A computed antibody design series against a DUF3775 domain-containing protein

Target, a DUF3775 domain-containing protein from Hyphomicrobiales: MLTLDPGKVCRIVARARALDTGRPENFPEDRARRELLEIIRTLNEREQVELVALCWVGRRTYAPEEWEEALSEARAAHSERTAEYLAGLPLLADCLEGGLARFGQGCSGFEDGNL

Starting antibody Fv, numbered sequentially along each chain: VH: QVQLVQSGAEVKKPGSSVKVSCKASGYRSTLKNIHWVRQAPGQGLEWIGYIFVPLGLTEYNQKFKDKATITADESTNTAYMELSSLRSEDTAVYYCARQGVSGGYWGQGTLVTVSS VL: DIQMTQSPSTLSASVGDRVTITCSASSSVSYFHWYQQKPGKAPKLLIYTASNLASGVPARFSGSGSGTEFTLTISSLQPDDFATYYCHQQYGTIWTFGQGTKVEVK

Predicted starting complex, target first:
Amino acid sequence: MLTLDPGKVCRIVARARALDTGRPENFPEDRARRELLEIIRTLNEREQVELVALCWVGRRTYAPEEWEEALSEARAAHSERTAEYLAGLPLLADCLEGGLARFGQGCSGFEDGNL
Amino acid sequence: QVQLVQSGAEVKKPGSSVKVSCKASGYRSTLKNIHWVRQAPGQGLEWIGYIFVPLGLTEYNQKFKDKATITADESTNTAYMELSSLRSEDTAVYYCARQGVSGGYWGQGTLVTVSS
Amino acid sequence: DIQMTQSPSTLSASVGDRVTITCSASSSVSYFHWYQQKPGKAPKLLIYTASNLASGVPARFSGSGSGTEFTLTISSLQPDDFATYYCHQQYGTIWTFGQGTKVEVK
């Protein structure tokens, strides 16, 4: 069962979208990646592990029914470099949204008021 | 459920190499993690290393880092372990295994015998 | 690296005996399992995550413990239970096995 707060996932999706759509007019690429990395680093180990597993479900490496296996593998592979792995994933935003959708969730309803 | 079937026994001379295969079949048998374990005659189980096939990510027991090379072929759903520079001390049964949530699935083992 | 030490190394027992095997880890472990192995066969999972009985394993097997100390118990030994038992831990992607405990007929 996904225990990570969907609001946290959606804030990461929003930041990752900036990287996926190319460079915003006023933002250099390195800054956007650093900001994404910093947001992911605010997550504790359990949350980072769940985020990785969610990505793998979203890109269909695992079926949703295989969630516990995906989580176990993400936990086994977890290191101090997990945040860099996530920040460097191609199409991270699509993977995370796809993962949420496979659990019946989405980013509608998560707005600016959450800081 | 998942079955892991390994290649047959091998008899090798010292200094040669051997490549053991581990093919997965059955429901939801797409290769994910595969671990390799050896057991010398009369001895215990010794972890060699691991591959996470979707990413090609490998890890090795430091003892085997210069001895074993672990690979996989997703198109044939088969993992491989190659042992190089074989010595008589490498005589053992070699197992592949997959770690699941509520248990592991093990291959039947491959006996590699190294003798002159 | 985490070291796993089983006790005893060999145990002689009779059918009907209560058998206890212990495993000590050099540091706290996250995932701990027990395996049974019979001659010429691959290891078979008995207990996963310290205390959960694997599918198809008889209820006479049980596991307990946490942190660094773990116990496998066979409440009433049966003829099918004469085998070697291994403790196993996973830390990250790394596996470590205990040296094994051979349970043999007295």

All structures and binding outcomes here were predicted, and none was measured.

1. The first candidate carried heavy-chain Y50→I + L55→S + V101→K + light-chain T93→V. Y50 had hydrogen-bonded to target E73, L55 had grazed W56, R59 and Y85, V101 had rested on E68 and E69, and T93 on A76. The candidate was predicted to underperform the starting design. It could not be placed reliably on the target, and no single replacement could be blamed.

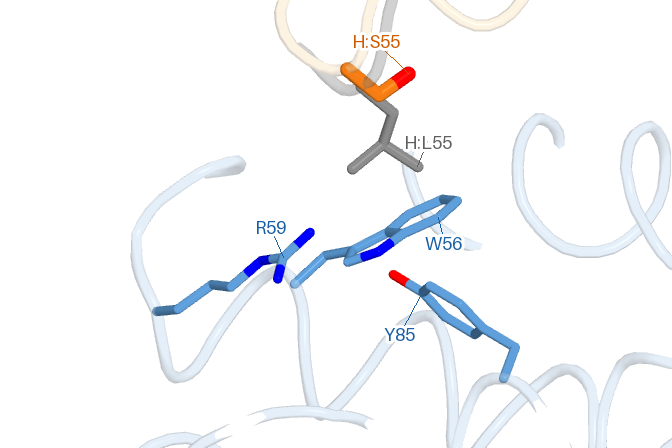
Heavy-chain L55→S overlaid on the earlier pose near target W56, R59 and Y85, with the old side chain gray, the new one orange and target residues blue. Only one of the repeated predictions is pictured each time, with dashes for its possible hydrogen bonds; the text goes by what most predictions agree on, which may be fewer bonds.

2. Next came heavy-chain R28→G + N33→S + L55→M + light-chain T93→V. R28 had lain against target E65 and E66, and N33 had hydrogen-bonded to E73. Predicted affinity turned out about unchanged, so the starting sequence remained the working design. The pose was uncertain, leaving open whether the replacements were harmless or offset one another.

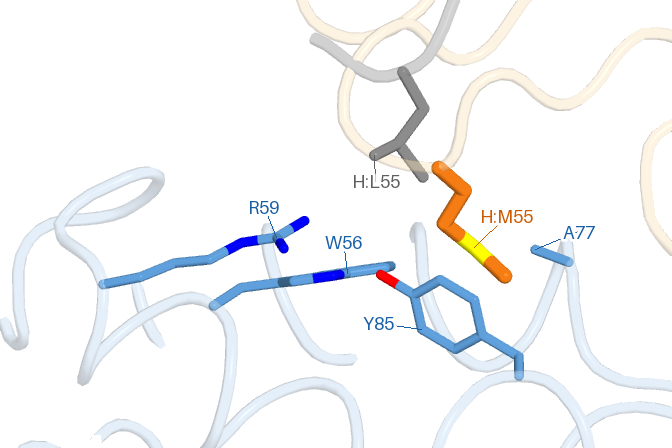
Heavy-chain L55→M near target W56, R59, A77 and Y85.

3. Heavy-chain Y50→F + V101→A + light-chain Y31→W altered the contacts with target E73, E68 and E69, and R75, to which Y31 had hydrogen-bonded. Modelled recognition was poorer than in the working design. No dependable pose emerged, although losing both tyrosine hydroxyls might have cost hydrogen bonds.

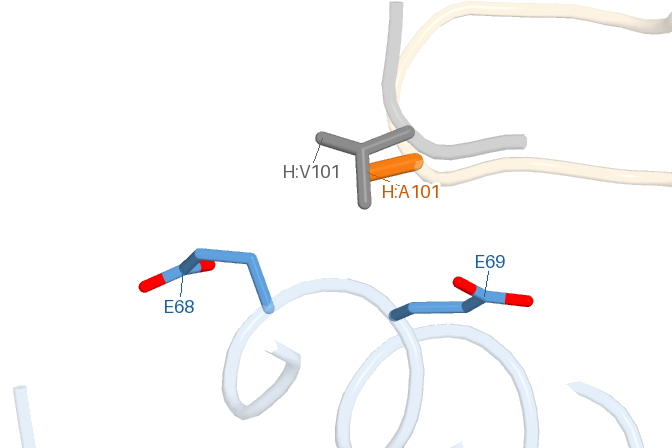
Heavy-chain V101→A overlaid on the earlier pose near target E68 and E69.

4. Heavy-chain F52→R replaced a CDR-H2 ring that had nestled against target W56, Y62 and E73. With it in place, predicted binding fell. The new contacts were unresolved, but a long, charged side chain may have suited this partly aromatic site poorly, despite the nearby glutamate.

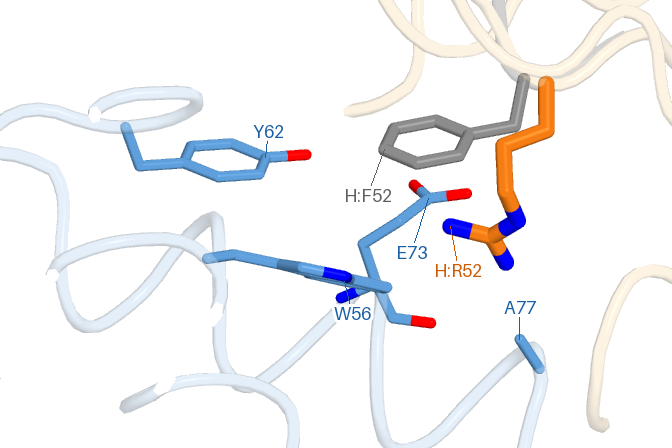
Heavy-chain F52→R overlaid on the earlier pose near target W56, Y62, E73 and A77.

5. This candidate combined heavy-chain Y50→W + L55→G + L57→R + light-chain G92→A. Beyond the contacts of Y50 and L55, L57 had brushed target A77 and G92 had brushed A76. It was predicted to underperform the working design. Without a trustworthy pose, the cause stayed unknown.

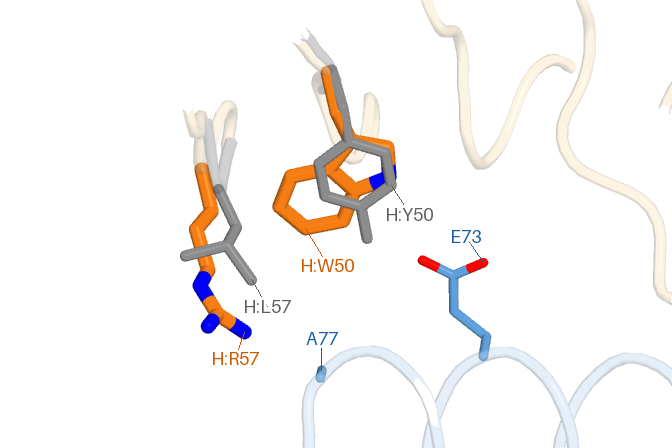
Heavy-chain L57→R + Y50→W overlaid on the earlier pose near target E73 and A77.

6. Heavy-chain R98→Y replaced a CDR-H3 arginine that had formed a salt bridge with target E69. Computed affinity turned out lower. The model gave no firm placement, but removing a positive charge from beside this acidic helix, with nothing to compensate, was a plausible cause.

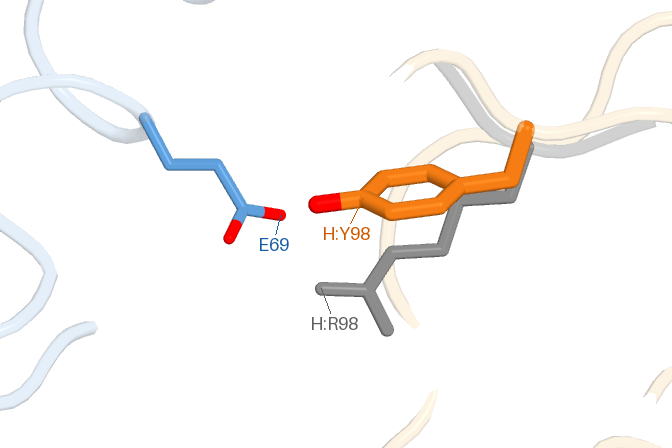
Heavy-chain R98→Y overlaid on the earlier pose near target E69.

7. Heavy-chain R28→K + Y50→L + light-chain T93→V changed residues that had touched target E65 and E66, E73, and A76, respectively. Predicted recognition was poorer than in the working design, and the pose was unsettled. Suspicion fell on Y50→L, since the second candidate had tolerated T93→V and a more drastic change at position 28.

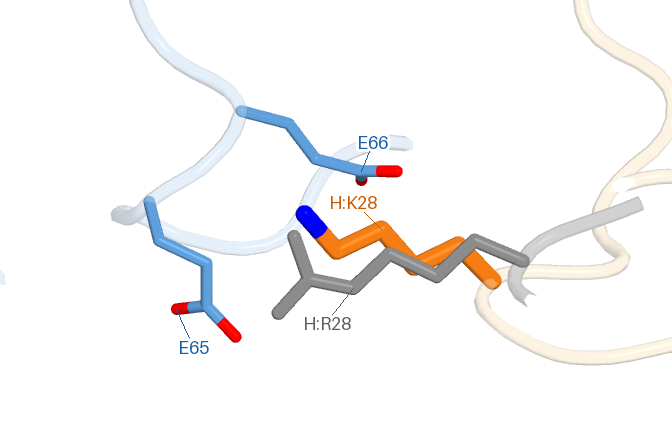
Heavy-chain R28→K near target E65 and E66.

8. In heavy-chain K32→L + Y50→V + light-chain Y31→S, both tyrosines were replaced, along with a lysine that had leaned on target Y62 and paired with E66. Modelled binding fell. No reliable contacts could be read, though leucine and valine could not have reproduced the polar bonds to the glutamates.

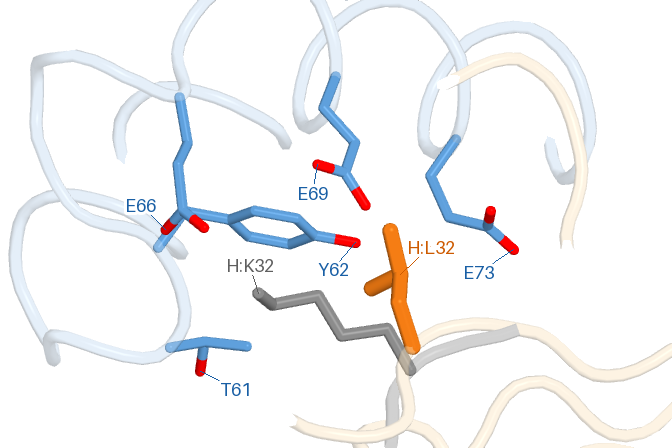
Heavy-chain K32→L overlaid on the earlier pose near target T61, Y62, E66, E69 and E73.

9. Heavy-chain K32→S + Y50→R + light-chain Y31→F + G92→F revisited those three positions and enlarged the glycine beside target A76. The candidate was predicted to underperform the working design, again without a clear pose. Offering E73 an arginine was evidently not enough in this combination.

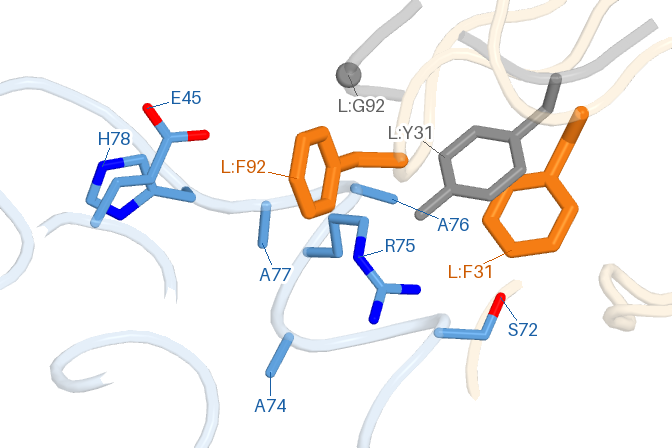
Light-chain G92→F + Y31→F overlaid on the earlier pose near target E45, S72 and A74 through H78.

10. Light-chain Y31→E replaced the CDR-L1 tyrosine that had both lain against and hydrogen-bonded to target R75. Predicted affinity turned out lower. The pose was doubtful, but a possible salt bridge may not have repaid the loss of the tyrosine, especially on a largely acidic surface.

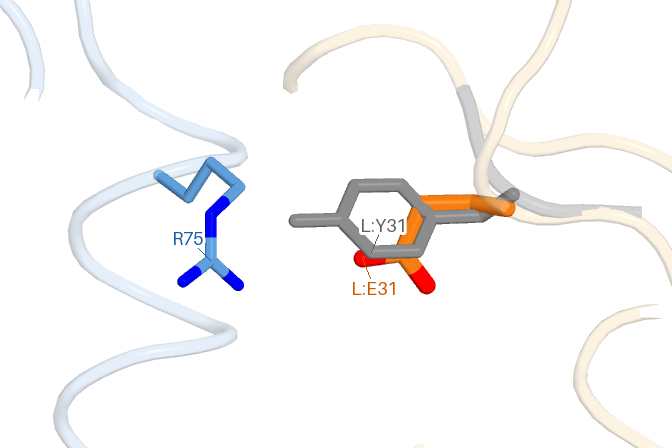
Light-chain Y31→E overlaid on the earlier pose near target R75.

11. The next candidate carried heavy-chain L55→M + R98→H + Q99→R. L55 had only skimmed target W56, R59 and Y85, R98 had paired with E69, and Q99 had made no lasting contact. Predicted recognition was greatly improved, and this became the working design. M55 settled against W56 and Y85, and the V101 backbone gained a hydrogen bond to E69. Neither H98 nor R99 touched the target steadily, while K32 lost its salt bridge and Y50 its packing on E73. Flexible methionine probably suited the aromatic patch, and R99 kept a positive charge in the loop. Credit could not be assigned, however, and L55→M had brought no net gain in the second candidate.

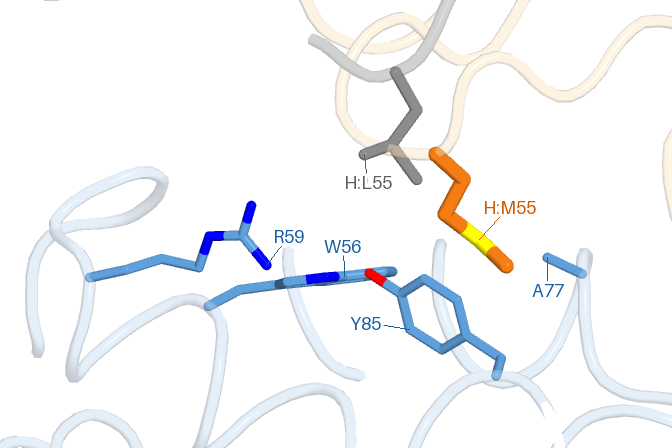
Heavy-chain L55→M near target W56, R59, A77 and Y85.

12. Heavy-chain V101→F enlarged the residue that had rested on target E68 and E69 and hydrogen-bonded to E69 through its backbone. Computed binding fell below that of the working design. F101 touched the same glutamates but lacked the backbone bond, suggesting that the ring shifted the loop without finding new partners.

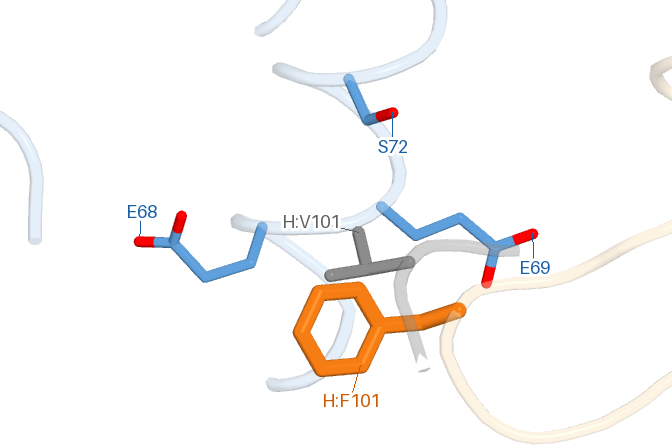
Heavy-chain V101→F near target E68, E69 and S72.

13. Heavy-chain N33→R + light-chain Q90→N + T93→N changed a hydrogen-bond partner of target E73 and two CDR-L3 residues beside A76. The candidate was predicted to underperform the working design. R33 formed a salt bridge with E73 and heavy-chain K32 regained its bridge to E66, but Y50 lost its bond to E73 and both new asparagines lost touch with the target. Heavy-chain contacts around T61 and E65 also shifted. The added charge pairs apparently did not outweigh the losses.

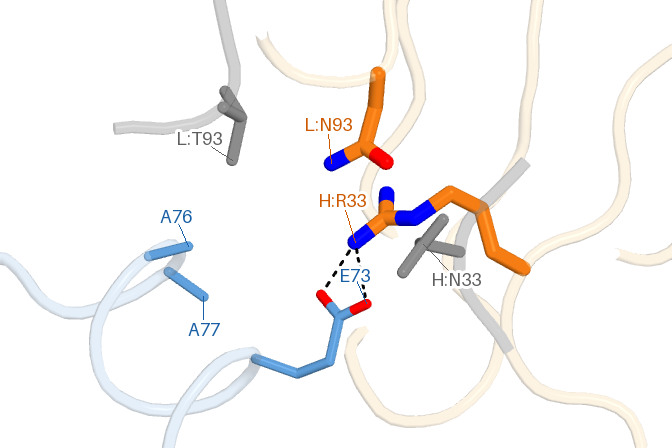
Heavy-chain N33→R + light-chain T93→N near target E73, A76 and A77.

14. In heavy-chain F52→Y + P54→A + G100→T, F52 had sat against target W56, Y62 and E73, P54 against T61, and G100 just within reach of E69. Predicted affinity turned out far lower than for the working design, with no credible pose. Crowding at position 52 or altered loop shapes after losing proline and glycine could have contributed.

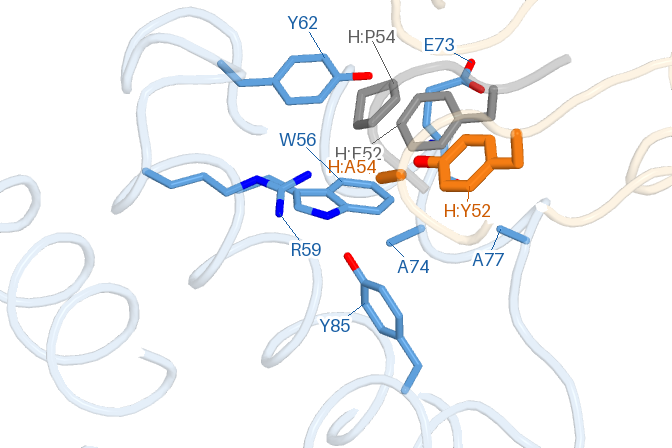
Heavy-chain F52→Y + P54→A near target W56, R59, Y62, E73, A74, A77 and Y85.

15. Heavy-chain F52→N alone replaced the ring that had touched target W56, Y62 and E73. Modelled recognition was improved, and the replacement joined the working design. N52 kept contact with W56 and hydrogen-bonded to E73. Nearby, T30 bonded to the T61 backbone, and K32 reached T61 and paired with E66, although the P54 contact and the V101 backbone bond lapsed. A compact polar residue may have let the loops settle closer than arginine or an aromatic ring allowed.

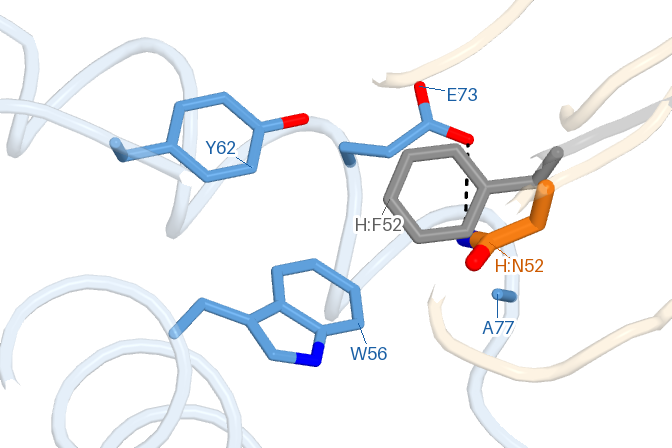
Heavy-chain F52→N near target W56, Y62, E73 and A77.

16. This candidate carried heavy-chain N33→S + I34→A + G100→L + light-chain T93→V. N33 had hydrogen-bonded to target E73, I34 had made no stable contact, G100 had grazed E69, and T93 had rested on A76. Predicted binding rose, and all four replacements were kept. L100 lay against E69, and V93 covered both A76 and A77. S33 only brushed E73, but R99 now formed a salt bridge with it and hydrogen-bonded to S72. The V101 backbone bond returned, while hydrogen bonds from T30, N52 and H98 were lost. Shrinking position 33 may have made room for R99, though no replacement was tested alone.

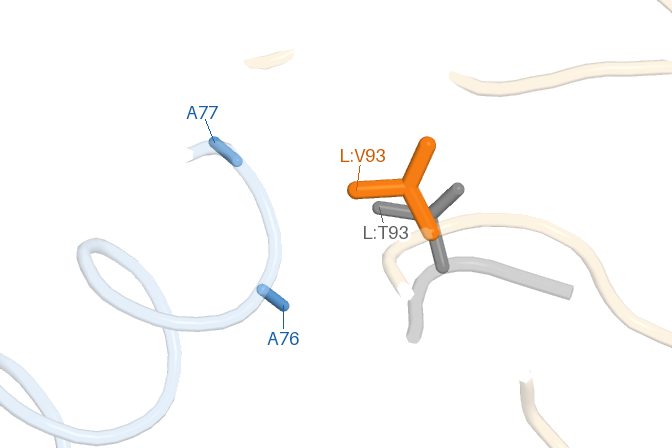
Light-chain T93→V near target A76 and A77.

The sixteenth candidate was the best overall, with a confidently modelled interface and far better predicted binding than the start: VH: QVQLVQSGAEVKKPGSSVKVSCKASGYRSTLKSAHWVRQAPGQGLEWIGYINVPMGLTEYNQKFKDKATITADESTNTAYMELSSLRSEDTAVYYCAHRLVSGGYWGQGTLVTVSS VL: DIQMTQSPSTLSASVGDRVTITCSASSSVSYFHWYQQKPGKAPKLLIYTASNLASGVPARFSGSGSGTEFTLTISSLQPDDFATYYCHQQYGVIWTFGQGTKVEVK

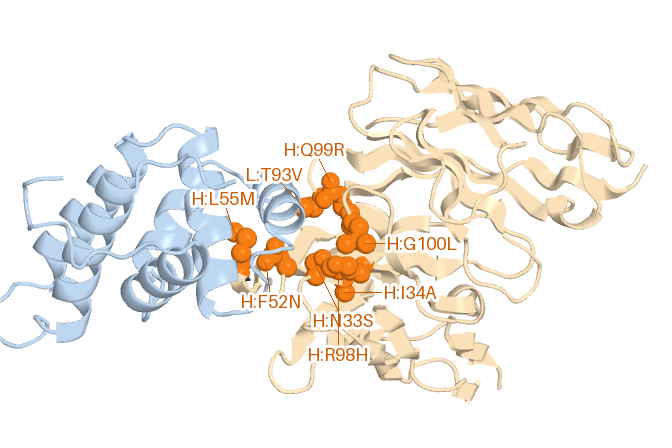
The final complex, with the target pale blue, the binder pale orange and side chains differing from the start as orange spheres.

The predictions favored meeting this target's glutamates with well-placed basic and polar side chains. Heavy-chain R28 paired with E65, K32 with E66 and R99 with E73, while Y50 hydrogen-bonded to E73. Heavy-chain framework E74 supplied the opposite charge for target R59. Around these, the models favored modest side chains that fitted closely: heavy-chain N52, P54 and M55 on the W56 and Y85 patch, T30 on T61, L100 and V101 along E69, and light-chain V93 on A76 and A77. Several of these arrived in groups, so their separate worth remained uncertain.

The predictions disfavored arginine at heavy-chain 52, phenylalanine at 101, tyrosine at 98 and glutamate at light-chain 31. Every candidate that replaced heavy-chain Y50 also fared worse, though always alongside other replacements. Charge complementarity appeared to help only where the side chain fitted and its neighbors kept their hold on the target.